The target is a bacterial ACT domain-containing protein, with the sequence: MIAEPAAKPRTIVVRYEHAIDALDRVASILRRQRVRAEAFTAVASHDRATVQATIMFDSTDKTAARIVALLGRQVGVLAVEDWTSQTEDEADNGDDDSRL

The starting nanobody, numbered sequentially like the target, is: QVQLQESGGGLVQAGGSLRLSCATSTHGRKILLAAWFRQAPGKEREFVAVLNLVDGSTDYANSVKNRFTISRDNAKNTVYLQMNSLKPEDTAVYYCAASLLLTNRTRDPSEYNWGQGTQVTVSS

Co-folded model of the target and the binder:
């Protein structure tokens, strides 16, 4: 039996369209996953068409992956980067095939 | 920054199967997309399959749908392409591709880092 994974620091960079409600939509993903942002820095591009936000929070691997996936599917999000370090030999569940 | 190494190519008869492998390595960054493309002589590089490494979702070119399957191993460092019911028109150099970005432009070759390619030849 493997001990429960501990929360660790995460750094996610997200680029999104500069819409009035875009910041709220990004932030609500953190709230729904019950994660507090330890840092949130958002800077608009020169032409003010897009925003790049750097988000820091503590979470388990599973919660961080869910947040990244949800951000990637959010309307108006153009790209997500995960700057959190990872172990090369990290084990996952046993399913490496497409069940579909 | 991202290193990719394909293997598993070769000669196979039509109707046969092959499994391509792609060993991936990075310097502490996560790969978020993995894909396979192919290029036949005299043709443009063609999208084959993509795997979203975060949520497990996949997408396939229509020409390979239901015959090819993209997947990954438990250690998250090897991506596979299982190719079944192979046809002579599947003959190509197959390229592994990976991205550190999660983006919706998954079929765009410019979004990826590339391996060196492995030859697949399907004889009639």
């Amino acid at each position: 039996m493997i001990a429960e994974p501990a929360a660790k620091p995460r750094t996610i960079v997200v680029r999104y369209e500069h819409a009035i409600d875009a910041l709220d939509r990004v932030a609500s993903i953190l709230r729904r996953q019950r994660v507090r942002a330890e840092a949130f820095t958002a800077v608009a591009s020169h032409d003010r068409a897009t925003v790049q936000a750097t988000i820091m929070f503590d979470s388990t691997d599973k919660t961080a992956a869910r947040i990244v996936a949800l951000l990637g599917r959010q309307v108006g999000v153009l790209a997500v980067e995960d700057w959190t370090s990872q172990t090369e030999d990290e084990a996952d569940n046993g399913d490496d095939d497409s069940r579909l | 920054q991202v290193q990719l190494q394909e293997s598993g190519g070769g000669l196979v008869q039509a109707g046969g199967s092959l499994r391509l492998s792609c060993a991936t390595s990075t310097h502490g960054r996560k790969i978020l997309l993995a894909a396979w493309f192919r290029q036949a002589p005299g043709k443009e590089r063609e999208f084959v399959a993509v795997l979203n490494l975060v949520d497990g979702s996949t997408d396939y070119a229509n020409s390979v749908k239901n015959r090819f399957t993209i997947s990954r191993d438990n250690a998250k460092n090897t991506v596979y392409l299982q190719m079944n019911s192979l046809k002579p028109e599947d003959t190509a150099v197959y390229y592994c591709a990976a991205s550190l970005l999660l983006t919706n432009r998954t079929r765009d070759p410019s979004e990826y880092n590339w391996g060196q390619g492995t030859q697949v030849t399907v004889s009639s």

All structures and binding effects described here are model predictions, not experimental findings.

The first mutant carries G28L in the binder's CDR1, and its predicted binding is weaker than that of the starting design. G28 forms a backbone hydrogen bond with target Q86, whereas the mutant has no reliable pose. Leucine may restrict a backbone conformation that glycine allows.

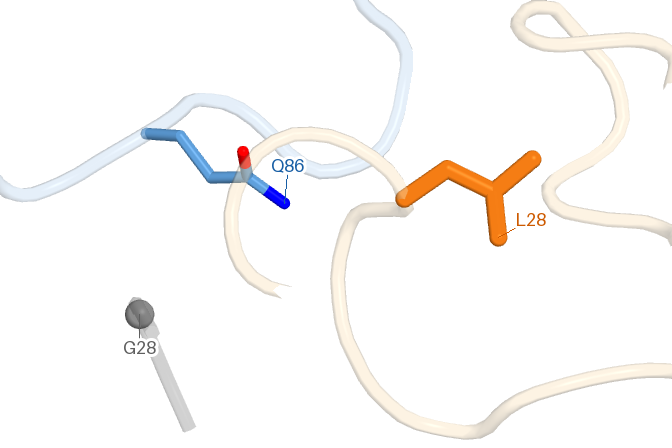
G28L near target Q86, with the old residue in gray, the new one in orange and the target in blue. Each close-up shows one of several predicted models, with close polar atoms joined by dashes; the text follows the consensus of the predictions, so the two can differ.

The neighboring replacement R29S is predicted to reduce affinity. Binder R29 forms a salt bridge with target E81, hydrogen-bonds to the D82 backbone and lies against W83. Serine has neither the charge nor the reach for this role, which may explain why the mutant cannot be placed with confidence.

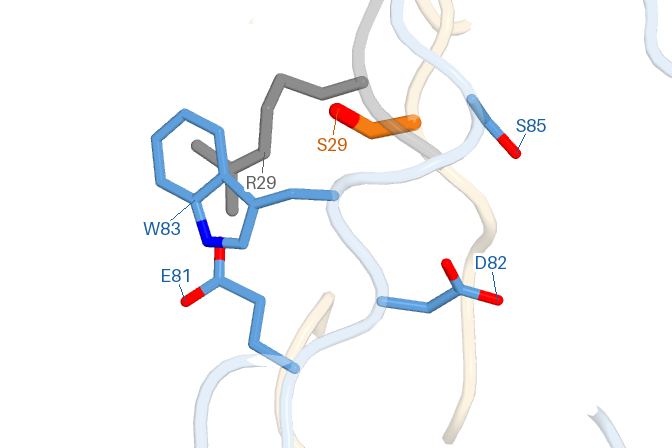
R29S with target E81, D82, W83 and S85.

With V54A in CDR2, the binder is expected to bind better. Valine contacts A65, V68 and A69 on a target helix, and alanine keeps only V68 and A69. The pose shifts, however, bringing binder L32 against target V68, binder D55 against A69 and binder L102 against G72. The smaller side chain appears to let the surrounding residues settle onto the helix. This mutant becomes the current lead.

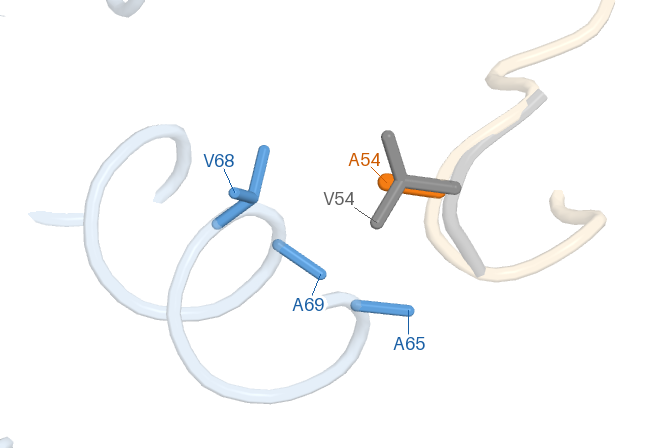
V54A with target A65, V68 and A69.

The CDR3 mutant L102F/N104E is predicted to engage the target far less strongly than the current lead, and its pose is uncertain. Binder L102 rests on target V68 and G72 and shares a backbone hydrogen bond with V80, while N104 has no stable contact. Phenylalanine may be too bulky for this site, but the glutamate could also contribute.

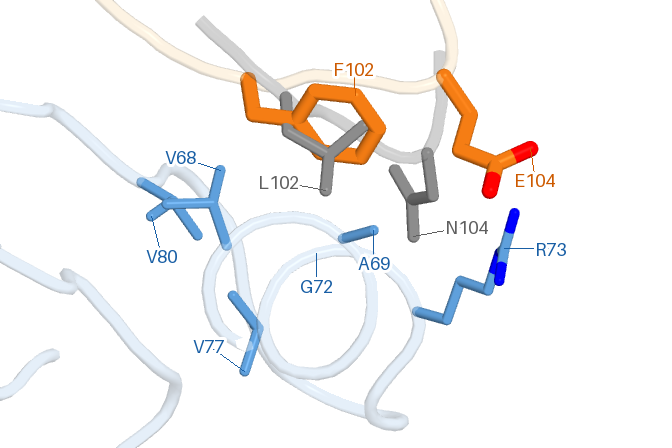
L102F and N104E with target V68, G72, R73 and V80.

For L101K, computed binding is on par with that of the current lead, which is retained. Lysine keeps leucine's contact with target E81 and adds A79, but brings a positive charge close to target R15. The pose also shifts, separating binder A54 from target V68 and binder L102 from G72. The gains and losses plausibly cancel.

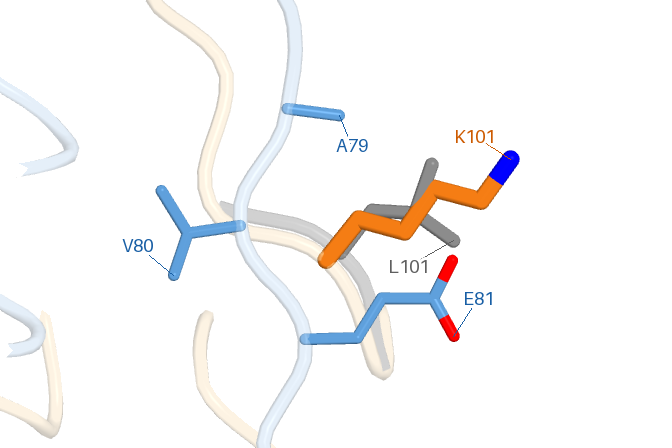
L101K with target A79, V80 and E81.

The CDR3 replacement T103D is predicted to lower affinity. Binder T103 sits against A79 on a target strand, and no dependable pose emerges with aspartate. A charged group is probably a poor match for this small nonpolar contact.

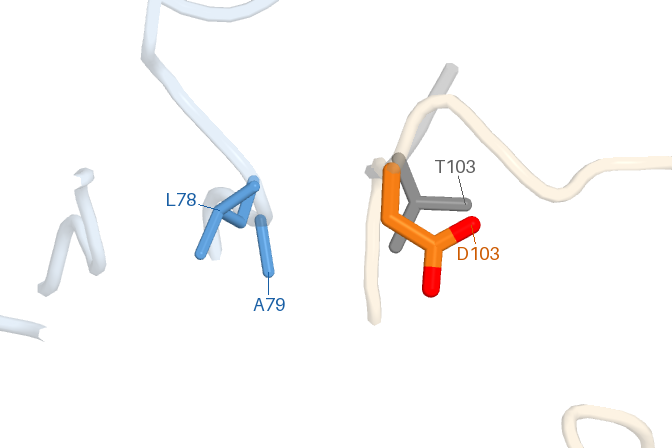
T103D with target L78 and A79.

With A54V and P109Q together, the binder is expected to bind worse. Valine regains target A65, and binder T103 acquires a hydrogen bond to the target's L78 backbone, but the helix contacts that binder L32, D55 and L102 gained with alanine disappear. Binder position 109 has no lasting contact before or after, so the valine is the likelier cause.

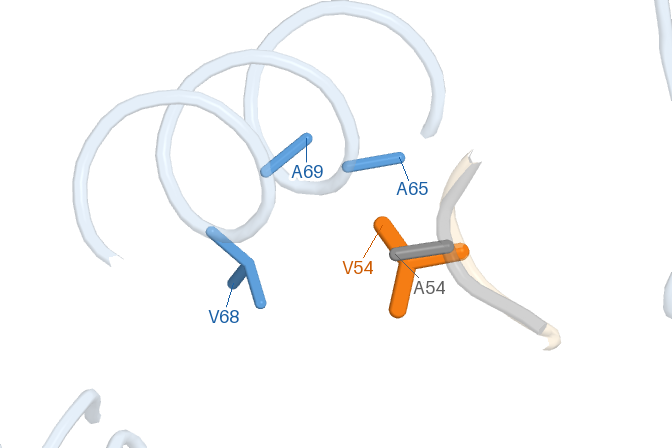
A54V with target A65, V68 and A69.

The L32G/L101I mutant is modelled as engaging the target far less strongly than the current lead. Binder L32 in CDR1 spans target V68 and E81, and binder L101 also lies on E81. Glycine removes a side chain that links helix and strand, while isoleucine adds branching near the CDR3 backbone. Either could account for the lack of a reliable pose.

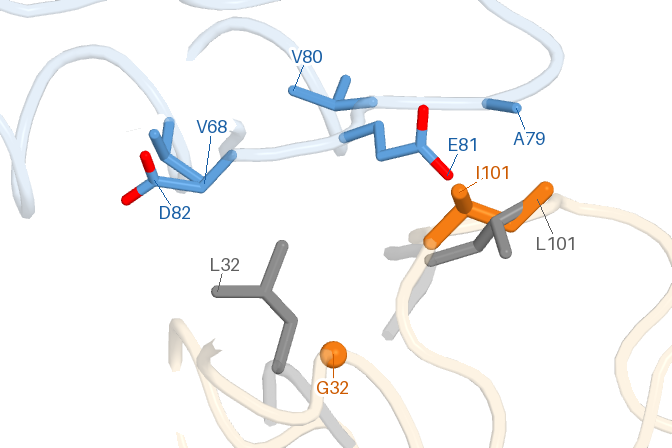
L32G and L101I with target V68, A79, V80, E81 and D82.

For L32D/L101H, predicted binding is far weaker than that of the current lead, again without a credible pose. Aspartate would put a negative charge where leucine touches nonpolar V68 and acidic E81 on the target. That mismatch is a plausible cause, although histidine's effect on the neighboring E81 contact is not isolated.

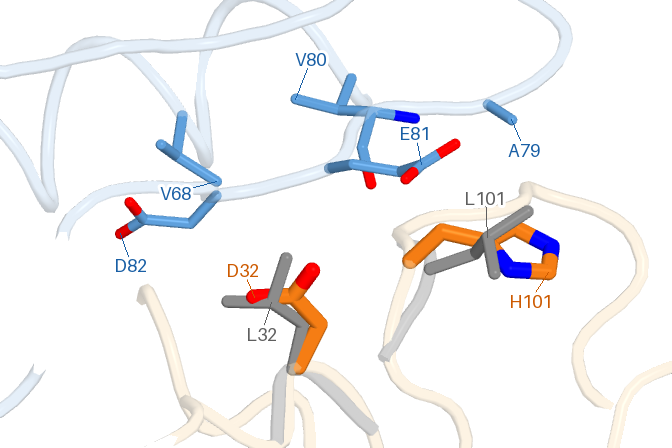
L32D and L101H with target V68, A79, V80, E81 and D82.

The pair G28L/R29L is predicted to reduce affinity sharply, and the complex is left unresolved. In the current lead, binder G28 only grazes target T84 and Q86, while R29 engages E81, D82 and W83. Leucine at 29 cannot supply the salt bridge or a side-chain hydrogen bond, and G28L is already unfavorable alone in the starting design.

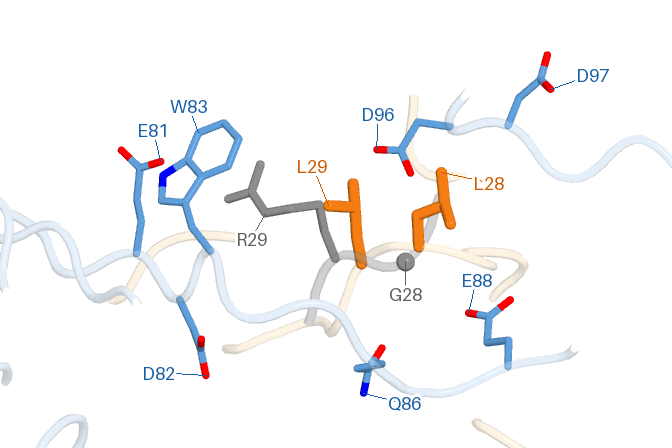
G28L and R29L with target E81, D82, W83 and Q86.

With G28I and A54V, the binder is expected to bind far worse, and its position on the target is uncertain. Valine restores bulk opposite target V68 and A69, while isoleucine may constrain CDR1. Since G28 hardly touches the target, any effect there probably arises from loop shape or crowding.

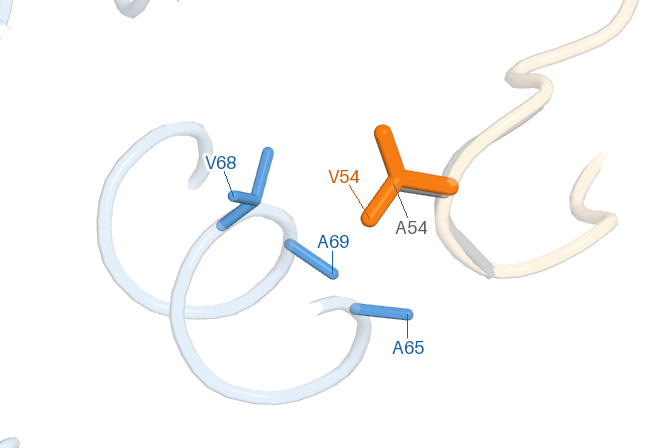
A54V with target A65, V68 and A69.

The H27Q/R29I mutant is predicted to engage the target far less strongly than the current lead and yields no trustworthy pose. Binder H27 merely brushes target D97. The likelier cause is isoleucine at 29, which removes the positive charge that pairs with target E81.

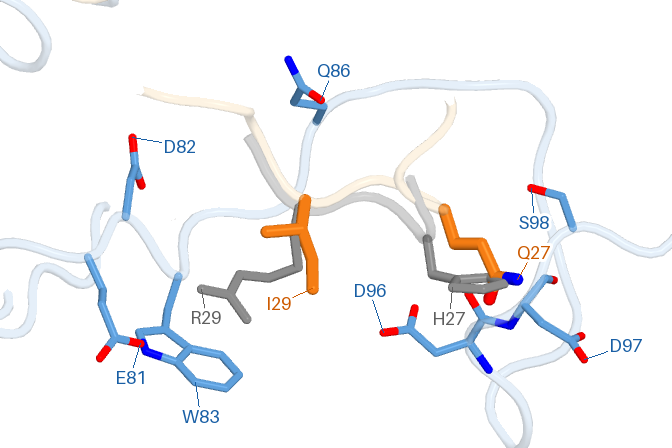
H27Q and R29I with target E81, D82, W83 and D97.

For A54V/N104D, computed binding is weaker than that of the current lead. Binder position 104 makes no steady contact with either side chain. Valine again reaches target A65, but in the shifted pose binder K30, L32 and D55 lose target Q86, V68 and A69, respectively. The recurring loss of helix contacts suggests that valine holds its neighbors away.

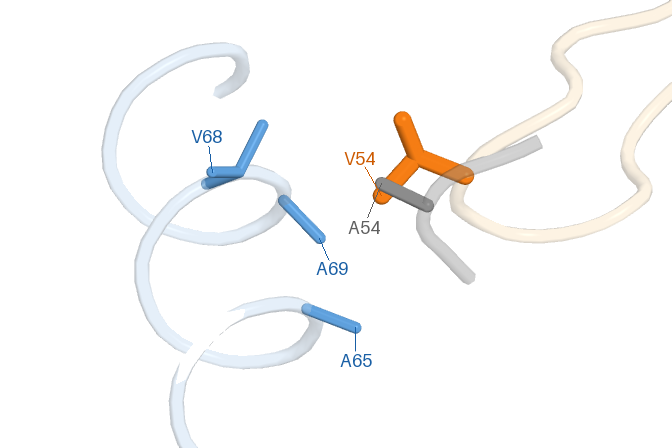
A54V with target A65, V68 and A69.

The single replacement A54M is predicted to lower affinity greatly. Alanine fits against target V68 and A69, whereas the methionine mutant cannot be positioned reliably. Together with the valine results, this points to very little room at the helix surface.

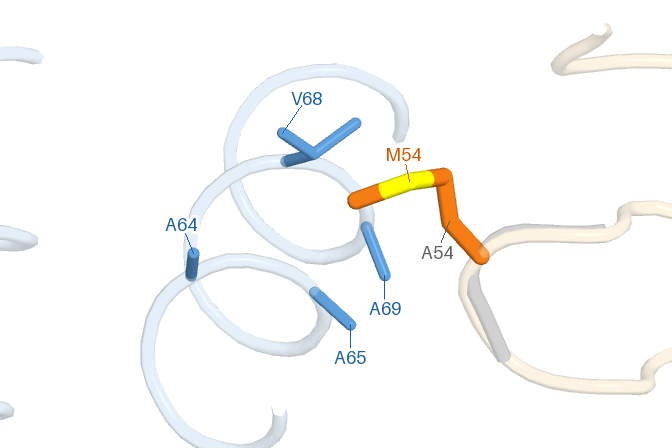
A54M with target A64, A65, V68 and A69.

With R29M, the binder is expected to bind far worse, and no clear pose is found. Methionine is long enough that it might lie against target W83, but it cannot reproduce arginine's bonds to E81 and D82. Length without charge appears insufficient.

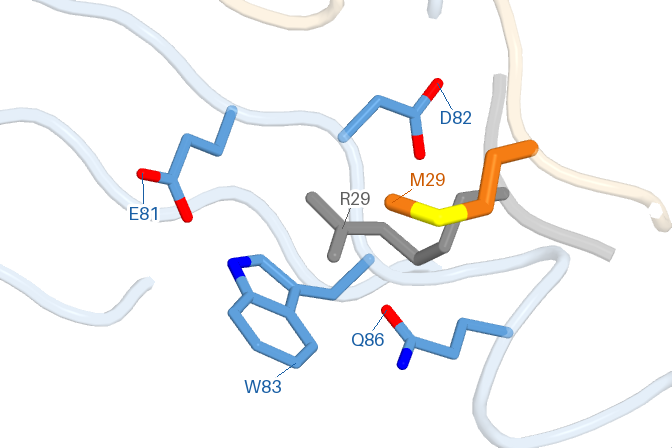
R29M with target E81, D82, W83 and Q86.

The CDR3 mutant L100T/N104P is predicted to engage the target more strongly than the current lead, and takes its place. Binder T100, like the leucine before it, only skims target V80 and E81, and P104 newly brushes V77 and L78. As the pose shifts, binder K30 gains a backbone hydrogen bond with target D82, and binder R29 loses its bond to that backbone. Proline may stiffen CDR3 usefully, but the contacts do not clearly explain the gain or assign it to either replacement.

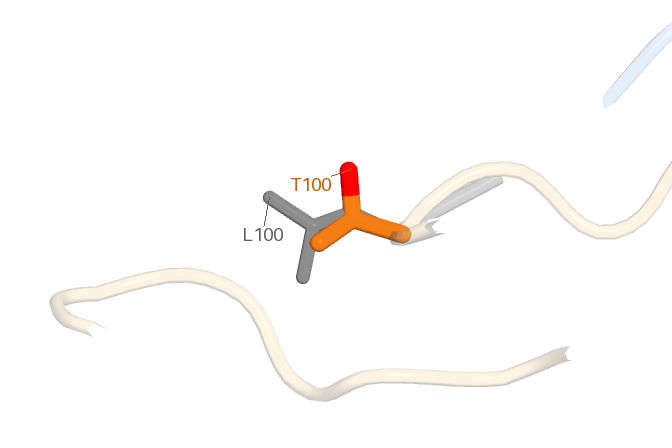
L100T, with no target residue close enough to be drawn.

For G28N/K30F, modelled binding is far weaker than that of the current lead, with no dependable pose. Binder G28 scarcely touches target S85, but K30 lies against D82 and T84 and holds D82 through both a salt bridge and a backbone hydrogen bond. Phenylalanine would remove the like charge near target R10, but also the salt bridge. Losing the glycine may contribute as well.

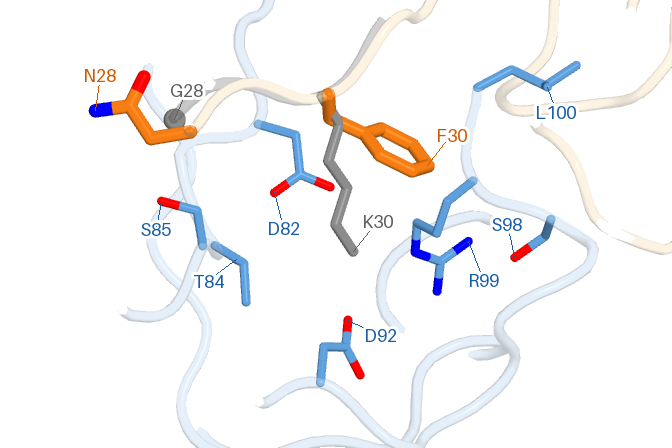
G28N and K30F with target D82, T84 and S85.

The pair I31L/L53V, in CDR1 and CDR2, is predicted to reduce affinity. Neither position contacts the target consistently, before or after. Elsewhere, binder P104 gains packing on target L78 and binder L32 loses target D82. The effect is probably indirect, perhaps through the way these residues support the loops.

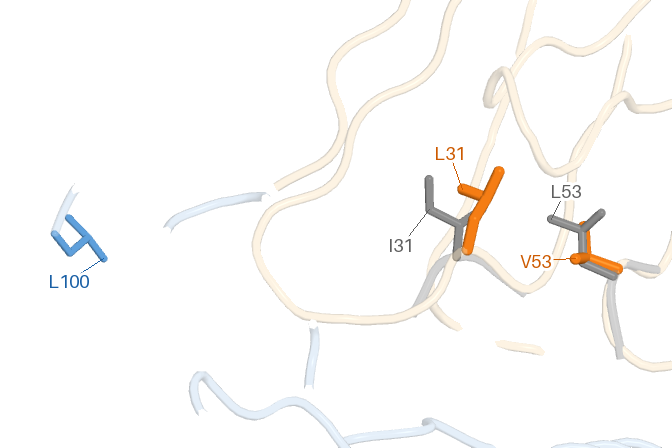
I31L and L53V with the target's L100.

With R29K and L101Q, the binder is expected to bind better, and this mutant becomes the current lead. In a shifted pose, binder K29 preserves the salt bridge to target E81 and the contact with W83, and also packs against E81. Binder Q101 keeps leucine's contact with E81, adds a hydrogen bond to it and reaches A79. Glutamine thus offers a polar partner without placing a positive charge near target R15, although the two replacements cannot be credited separately.

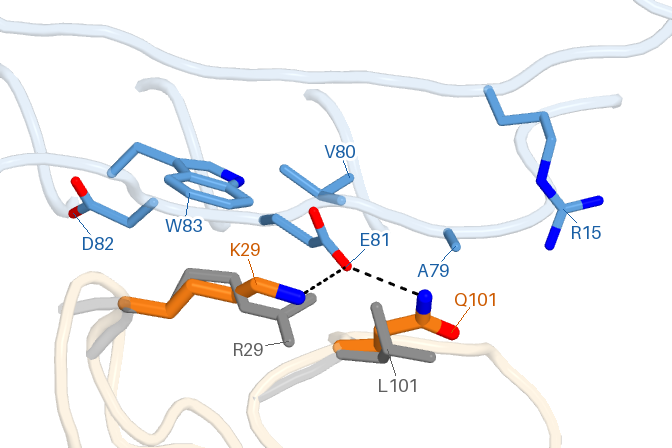
R29K and L101Q with target R15, A79, E81 and W83.

The best design overall carries R29K, V54A, L100T, L101Q and N104P. It is predicted to bind far better than the starting design, with moderate confidence in the modelled interface. Its sequence is: QVQLQESGGGLVQAGGSLRLSCATSTHGKKILLAAWFRQAPGKEREFVAVLNLADGSTDYANSVKNRFTISRDNAKNTVYLQMNSLKPEDTAVYYCAASTQLTPRTRDPSEYNWGQGTQVTVSS

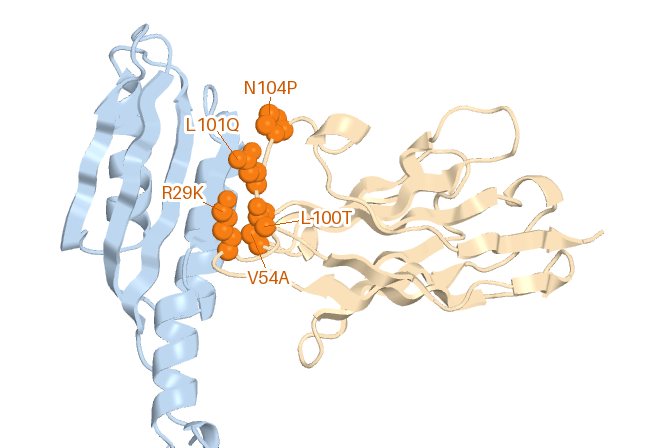
The final complex, with the target in pale blue, the binder in pale orange and the side chains that differ from the start as orange spheres.

The predictions favor a binder that pairs with the target's acidic strand while fitting closely against the helix. On the strand side, they favor arginine or lysine at binder position 29 for target E81 and W83, lysine at 30 for D82, and an uncharged hydrogen-bonding residue such as glutamine at 101 for E81. On the helix side, they favor alanine at binder position 54, with leucines at 32 and 102 covering target V68 and the backbone of 102 bonded to V80. Binder D55, which is never varied, forms a salt bridge with target R73. Binder G28 and T103 are best kept, and T100 and P104 are supported only as a pair. The predictions disfavor uncharged residues at 29, larger side chains at 54 and aspartate at 103. Less certainly, because they are tested only in combination, they also disfavor phenylalanine at 30 or 102 and glycine or aspartate at 32.